# Side-chain swaps in a minibinder against a glutaredoxin domain-containing protein

The site on this glutaredoxin domain-containing protein mixes oily methionine, isoleucine and phenylalanine side chains with amides, acids and loop backbone. Covering nonpolar surface is generally favorable, but taking water away from a polar group is costly unless it finds a new partner. Which side chains let a small helical binder balance the two?

Target sequence: MINTDSSAHLQCFPSEVISLYMGPSASRATVYTLPDCPKCDELKRWLSEEGVEFDVRAFDTETQMEFIMKNMFGNPPILERGDLLAPSEELFSGEALDEVKAKEVLGFGEA

Starting binder: SNMLRLVRRKIKKVYRENLSKGLFEVVREEITDIFEEYKDDLSEEEMFELLQEVNTTVYEAKKAAQ

Backbone model:
Amino acid sequence: MINTDSSAHLQCFPSEVISLYMGPSASRATVYTLPDCPKCDELKRWLSEEGVEFDVRAFDTETQMEFIMKNMFGNPPILERGDLLAPSEELFSGEALDEVKAKEVLGFGEA
Amino acid sequence: SNMLRLVRRKIKKVYRENLSKGLFEVVREEITDIFEEYKDDLSEEEMFELLQEVNTTVYEAKKAAQ
Repeated sequence: MINTDSSAHLQCFPSEVISLYMGPSASRATVYTLPDCPKCDELKRWLSEEGVEFDVRAFDTETQMEFIMKNMFGNPPILERGDLLAPSEELFSGEALDEVKAKEVLGFGEA
Repeated sequence: SNMLRLVRRKIKKVYRENLSKGLFEVVREEITDIFEEYKDDLSEEEMFELLQEVNTTVYEAKKAAQ
């Protein structure tokens, strides 16, 4: 048996071309979360299954104060995209995710 | 802690004076002032607990007023 060590070193040319797409961008979805939060885990799991890109931010005291200053109340998980926002009180019926409401916040629902 | 109970009492007073009347901007302002005044006297955990209580209470009141 002949072992052939064939390493084709394809040089990766790192592209340092800065993107020039500076027009209005669609906001990424954001999930505001707490530690030890089953509803937060469920929302993130569902978003991943739906193929939705999202950022996660801790709902720490600084973030909570920012929300209060914007007159936005509600508890995590909070789903936000653009001008649309829903806290856990709207996203969940009991422990079950309201997928229709979540899709509305993401902009997927019908008018 | 005694400080946590004191701050919670001040917040409940804001609710009685303003929230039942639908004065949500006054509630926001007075709640913010309370947290700014006492944030160095409360632990992060105590601050977090109070903020969660405020979020729940005010959210439910605003929703009921719609």

All structures here are models, and all binding outcomes are predictions drawn from them, not measurements. Each variant makes one swap in the best design so far.

## Thr32Ile

Is the Thr32Ile variant predicted to bind more strongly or more weakly than the starting design?

Result: More strongly, in the model. On binder helix 2, threonine touches target Met65, while isoleucine also reaches Ile68 and Met69. Trading a hydroxyl for hydrocarbon probably suits this oily patch. Among other shifts, binder Arg28 gains contact with target Phe73, and binder Asn55 loses its hydrogen bond to target Gln64. The swap is carried forward.

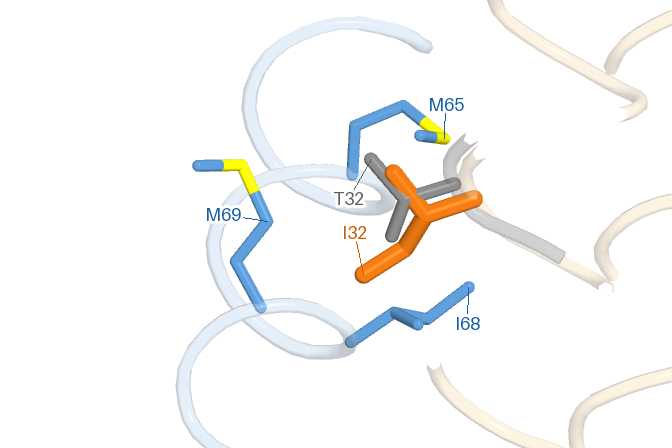
Thr32Ile, with the old side chain gray, the new one orange, and target Met65, Ile68 and Met69 blue. Here and below, any dashes link polar atoms that lie close in one sampled model; the text counts only contacts that most of the models share.

## Glu30Lys

Does Glu30Lys hurt binding?

Result: No, predicted binding is essentially unchanged. Neither side chain at this helix 2 position keeps in contact with the target, which may be why reversing the charge matters so little. Glu30 stays.

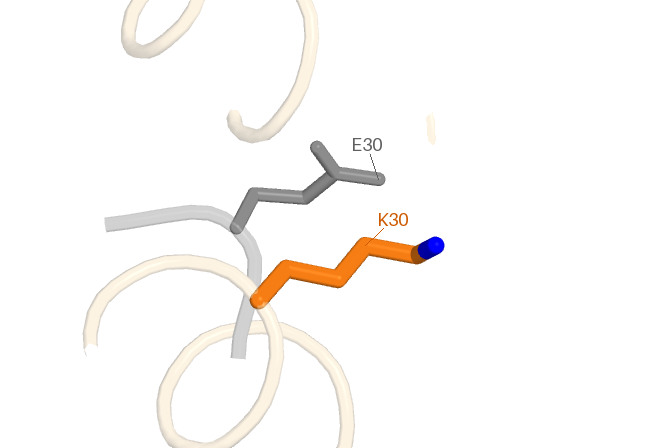
Glu30Lys, with no target residue close enough to draw.

## Tyr15Phe

Is binding preserved, improved or reduced following Tyr15Phe?

Result: Preserved, by prediction. The swap removes a hydroxyl on helix 1, where neither ring steadily touches the target, so the interface appears to have no use for it. Tyr15 stays.

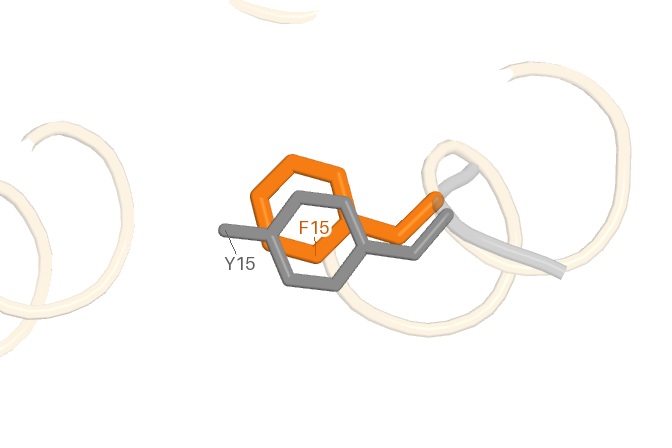
Tyr15Phe, with no target residue near enough to show.

## Met47Leu

Is the Met47Leu variant a stronger or weaker binder than the best design so far?

Result: Weaker, as modeled. Methionine on helix 3 rests against target Thr61, which leucine only grazes. The shorter, branched side chain probably lacks the necessary reach. Met47 is retained.

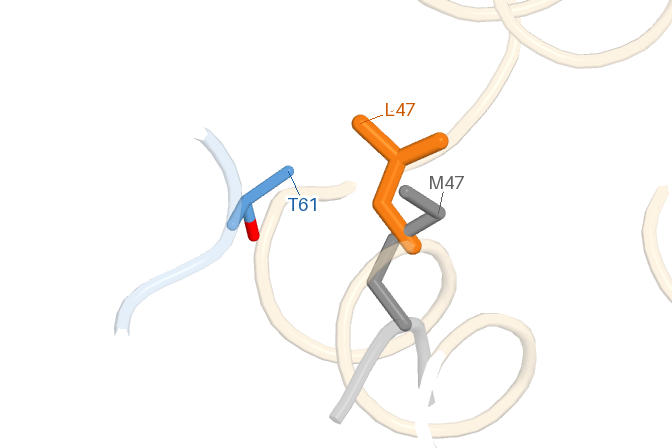
Met47Leu beside target Thr61.

## Arg28Glu

Does Arg28Glu hurt binding?

Result: Yes, predicted binding falls sharply. Arginine on helix 2 lies against target Ile68, Asn71 and Phe73 and hydrogen-bonds to the Met69 backbone. Glutamate touches only Ile68 and Met69. It is shorter and cannot donate a hydrogen bond to a backbone carbonyl, which likely explains the loss. Arg28 stays.

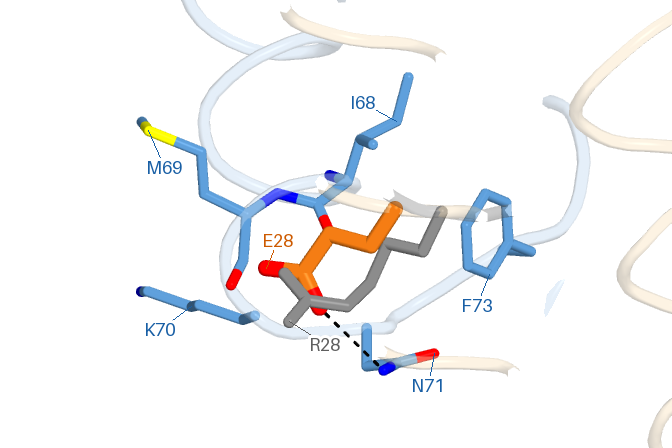
Arg28Glu with target Ile68, Met69, Lys70, Asn71 and Phe73.

## Glu44Asp

Is binding preserved, improved or reduced after Glu44Asp?

Result: Preserved, in the model. Glu44 on helix 3 hydrogen-bonds to target Thr61 in the starting design, but has no steady contact in the best design so far. Aspartate has none either, so shortening the acid seems to sacrifice little. Glu44 stays.

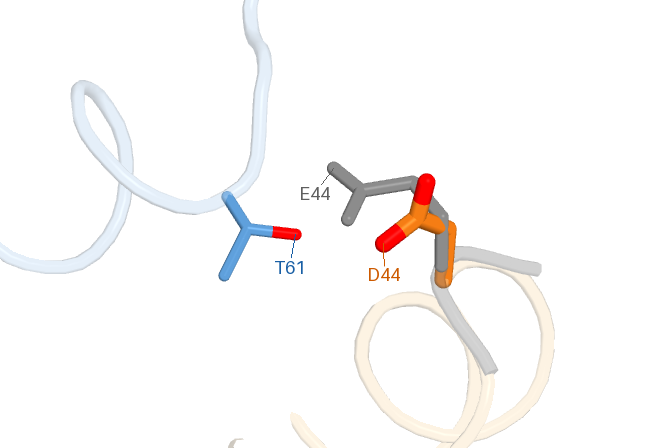
Glu44Asp near target Thr61.

## Val54Ile

Does the Val54Ile variant bind more strongly or more weakly than the best design so far?

Result: More weakly, by prediction. Both side chains meet target Phe73 from helix 3, so the contacts do not explain the drop. The added carbon may crowd an already snug space. Val54 is retained.

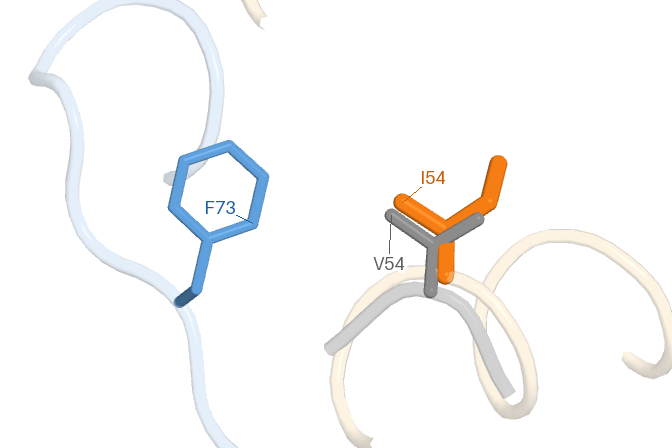
Val54Ile beside target Phe73.

## Thr56His

Does Thr56His hurt binding?

Result: No, computed binding is about the same. Threonine on helix 3 hydrogen-bonds to target Asn75, whereas histidine merely brushes Asn75 and Glu89. That bond may be worth little because water can replace it. Thr56 stays.

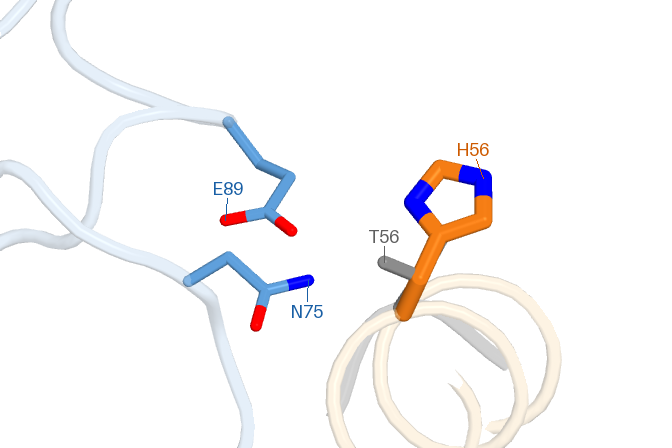
Thr56His with target Asn75 and Glu89.

## Val58Tyr

Is binding preserved, improved or reduced following Val58Tyr?

Result: Greatly reduced, as modeled. Tyrosine keeps this helix 3 position in contact with target Phe73, but binder Lys62 loses its hydrogen bond to target Asn71, and binder Ile32 parts from target Met65. The large ring probably disturbs how the helices sit on the site. Val58 stays.

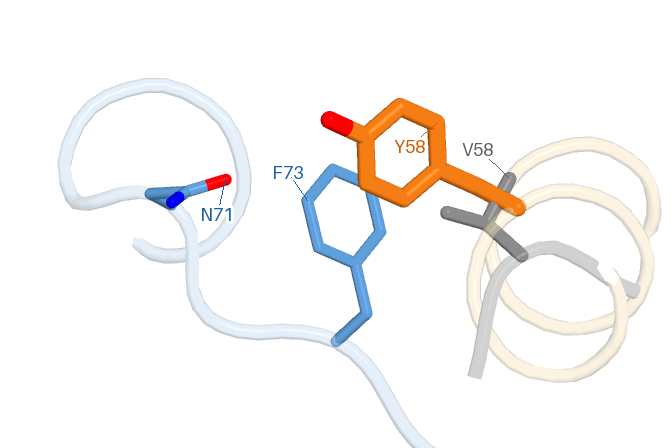
Val58Tyr with target Asn71 and Phe73.

## Phe35Met

Is the Phe35Met variant a stronger or weaker binder than the best design so far?

Result: Neither, it is predicted to be about on par. Both residues lean on target Met65 from helix 2, suggesting that a flexible nonpolar chain serves as well as a ring. Phe35 is retained.

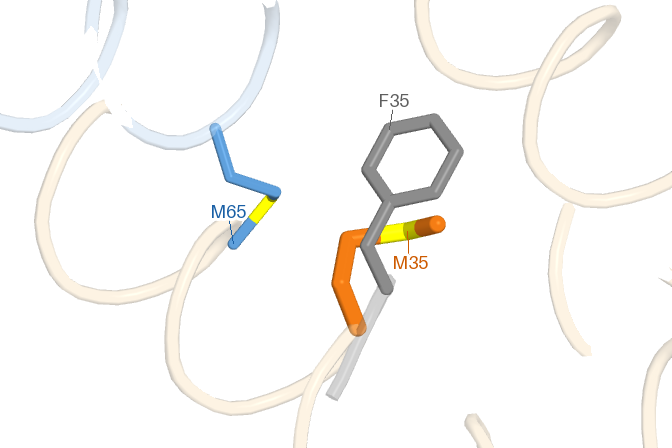
Phe35Met beside target Met65.

## Arg28Tyr

Does Arg28Tyr hurt binding?

Result: Yes, predicted binding is far weaker. The variant cannot be placed reliably on the target, so its contacts are unknown. A rigid ring plausibly cannot copy the way arginine stretches along target Ile68, Asn71 and Phe73 while bonding to the Met69 backbone. Arg28 stays.

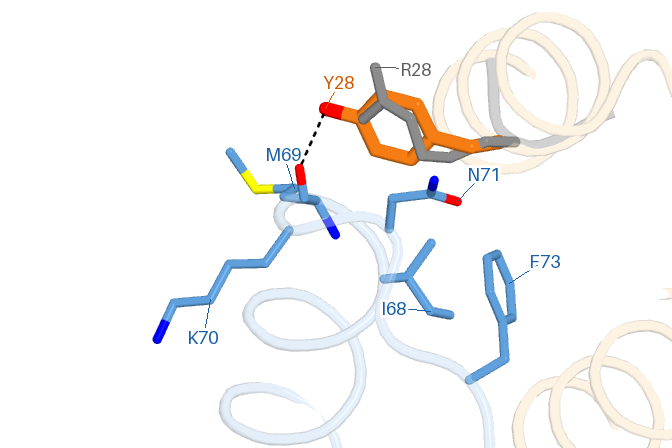
Arg28Tyr with target Ile68, Met69, Lys70, Asn71 and Phe73.

## Glu44Tyr

Is binding preserved, improved or reduced after Glu44Tyr?

Result: Sharply reduced, by prediction. Contacts offer no explanation, since Glu44 has no steady partner and the variant's modeled placement is uncertain. Because aspartate is tolerated here, lost negative charge or added bulk could be responsible. Glu44 stays.

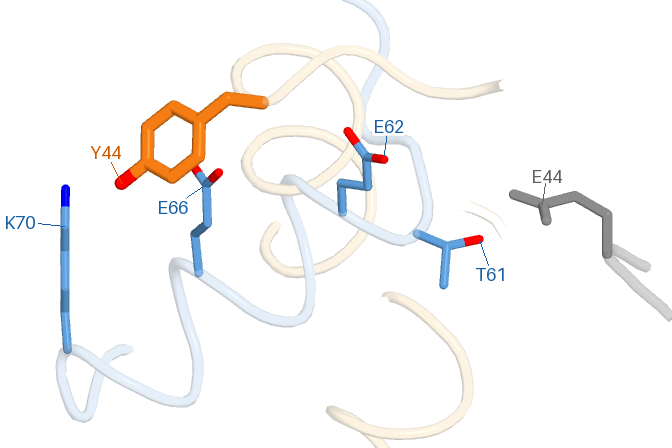
Glu44Tyr laid onto the earlier design's pose, with target Thr61, Glu62, Glu66 and Lys70.

## Asn55Arg

Is the Asn55Arg variant a stronger or weaker binder than the best design so far?

Result: Neither, the predictions are about level. Asparagine on helix 3 touches target Gly74 and hydrogen-bonds to its backbone. Arginine reaches target Phe59, Gln64 and Phe73 and bonds to the backbones of Gln64, Met72 and Gly74. The cost of partly burying a charge may cancel these gains. The swap is not adopted.

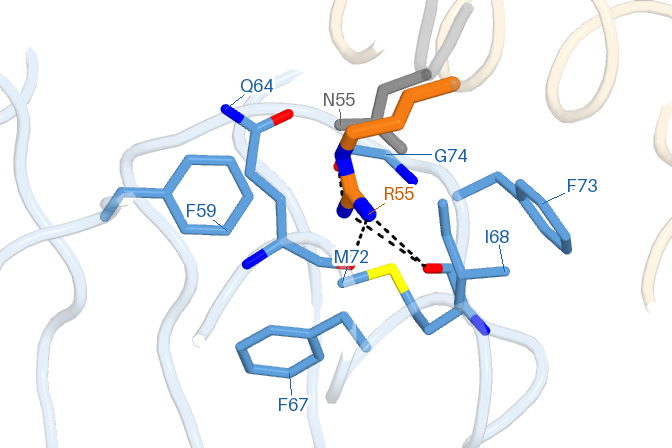
Asn55Arg with target Phe59, Gln64, Phe67, Ile68, Met72, Phe73 and Gly74.

## Tyr59Glu

Does Tyr59Glu hurt binding?

Result: Yes, severely in the model. Tyrosine on helix 3 spreads over target Phe73, Pro87, Glu89 and Glu90 and hydrogen-bonds to Glu90. Glutamate keeps only the Phe73 contact, and the target's acids probably repel it. New contacts from binder Phe48 and Asn55 apparently do not compensate. Tyr59 stays.

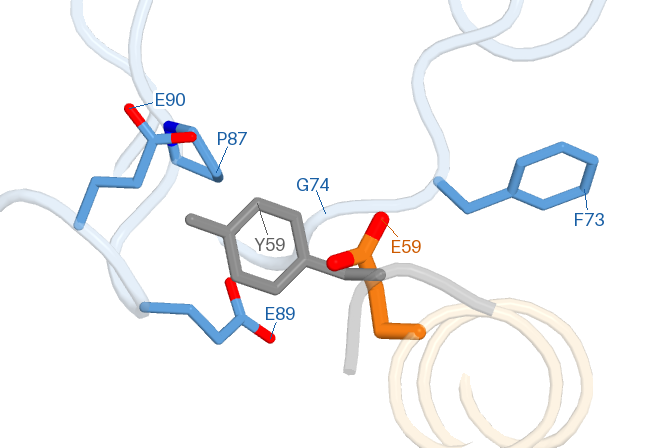
Tyr59Glu with target Phe73, Gly74, Pro87, Glu89 and Glu90.

## Leu51Gly

Is binding preserved, improved or reduced following Leu51Gly?

Result: Preserved, as computed. Helix 3 loses leucine's packing against target Thr61 and Gln64, but the binder backbone at Gly51 and Gln52 now hydrogen-bonds to Gln64. Binder Phe35 also reaches target Ile68, and binder Phe48 reaches target Phe59. The surfaces may settle closer, offsetting the missing side chain. Leu51 is retained.

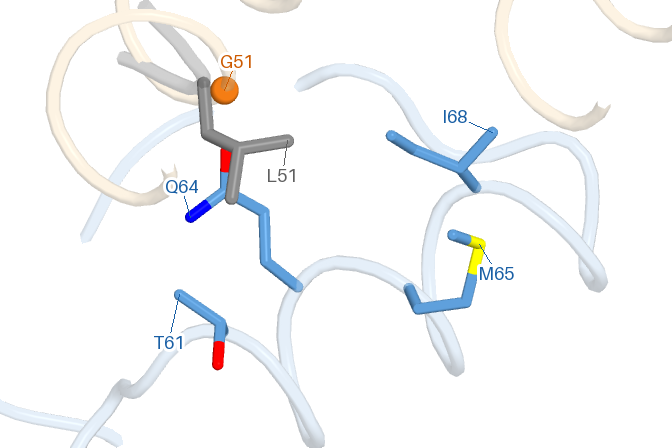
Leu51Gly with target Thr61, Gln64, Met65 and Ile68.

## Asn55Leu

Does the Asn55Leu variant bind more strongly or more weakly than the best design so far?

Result: Far more strongly, by prediction. Leucine nestles among target Phe59, Gln64, Ile68 and Phe73, while its backbone hydrogen-bonds to that of Gly74. Arginine reaches much of the same pocket without benefit, so the gain probably comes from filling it with an uncharged, nonpolar group. Among other changes, binder Leu51 picks up target Met65 and the backbone of binder Phe48 bonds to target Gln64, while binder Val54 leaves target Phe73. The swap is carried forward.

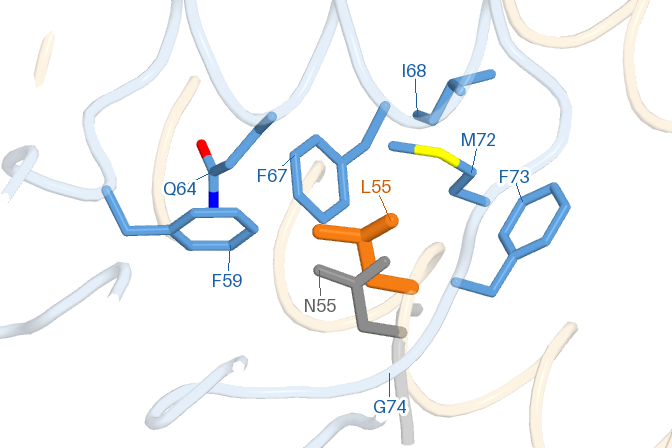
Asn55Leu with target Phe59, Gln64, Phe67, Ile68, Met72, Phe73 and Gly74.

## Gln52Ala

Does Gln52Ala hurt binding?

Result: Yes, the predicted loss is large. Glutamine on helix 3 only skims target Leu34, Gln64 and Asn75, and the alanine variant yields no dependable model of the complex. Such light contacts do not account for so large a drop. Gln52 stays.

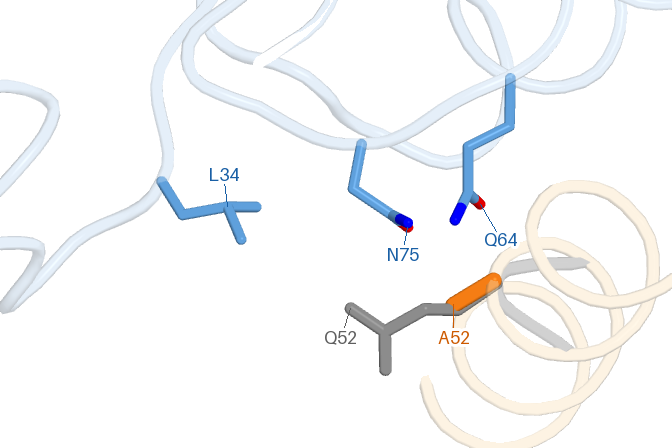
Gln52Ala laid onto the earlier design's pose, with target Leu34, Gln64 and Asn75.

## Thr32Ile and Asn55Leu together

The best design overall carries Thr32Ile and Asn55Leu. It is predicted to bind far better than the start, and its interface is modeled with confidence.

Final binder: SNMLRLVRRKIKKVYRENLSKGLFEVVREEIIDIFEEYKDDLSEEEMFELLQEVLTTVYEAKKAAQ

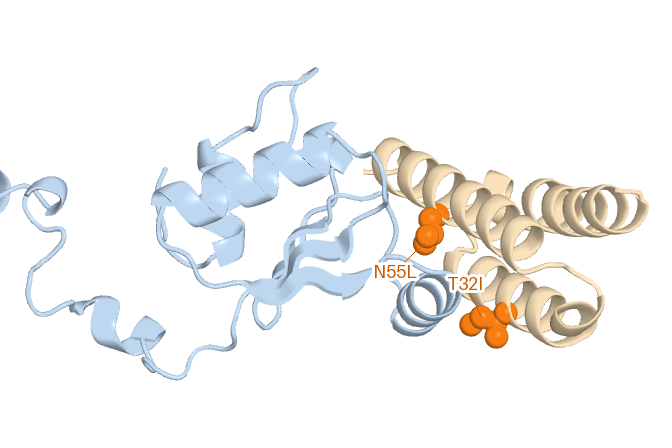
The final complex, with the target pale blue, the binder pale orange, and the Thr32Ile and Asn55Leu side chains as orange spheres.

What does this target want from a binder? The predictions favor medium-sized nonpolar side chains facing its oily surface: binder Leu55 among target Phe59, Ile68 and Phe73, and binder Ile32 against target Ile68 and Met69. Binder position 35 can cover target Met65 with phenylalanine or methionine. Binder Phe48 and Leu51 cover target Thr61 and Gln64, although the former is never swapped and the latter tolerates glycine.

Around this core, the predictions favor residues that both pack and donate hydrogen bonds: binder Arg28 to the target's Met69 backbone, and binder Tyr59 to target Glu90. Binder Lys62 makes a similar, untested link to target Asn71. Extra hydrogen bonds alone promise little, as Asn55Arg suggests.

The models argue against glutamate at binder positions 28 and 59, tyrosine at 28, 44 and 58, and isoleucine at 54. They also favor keeping binder Met47, Gln52 and an acid at 44, so a residue with little visible contact is not necessarily free to change.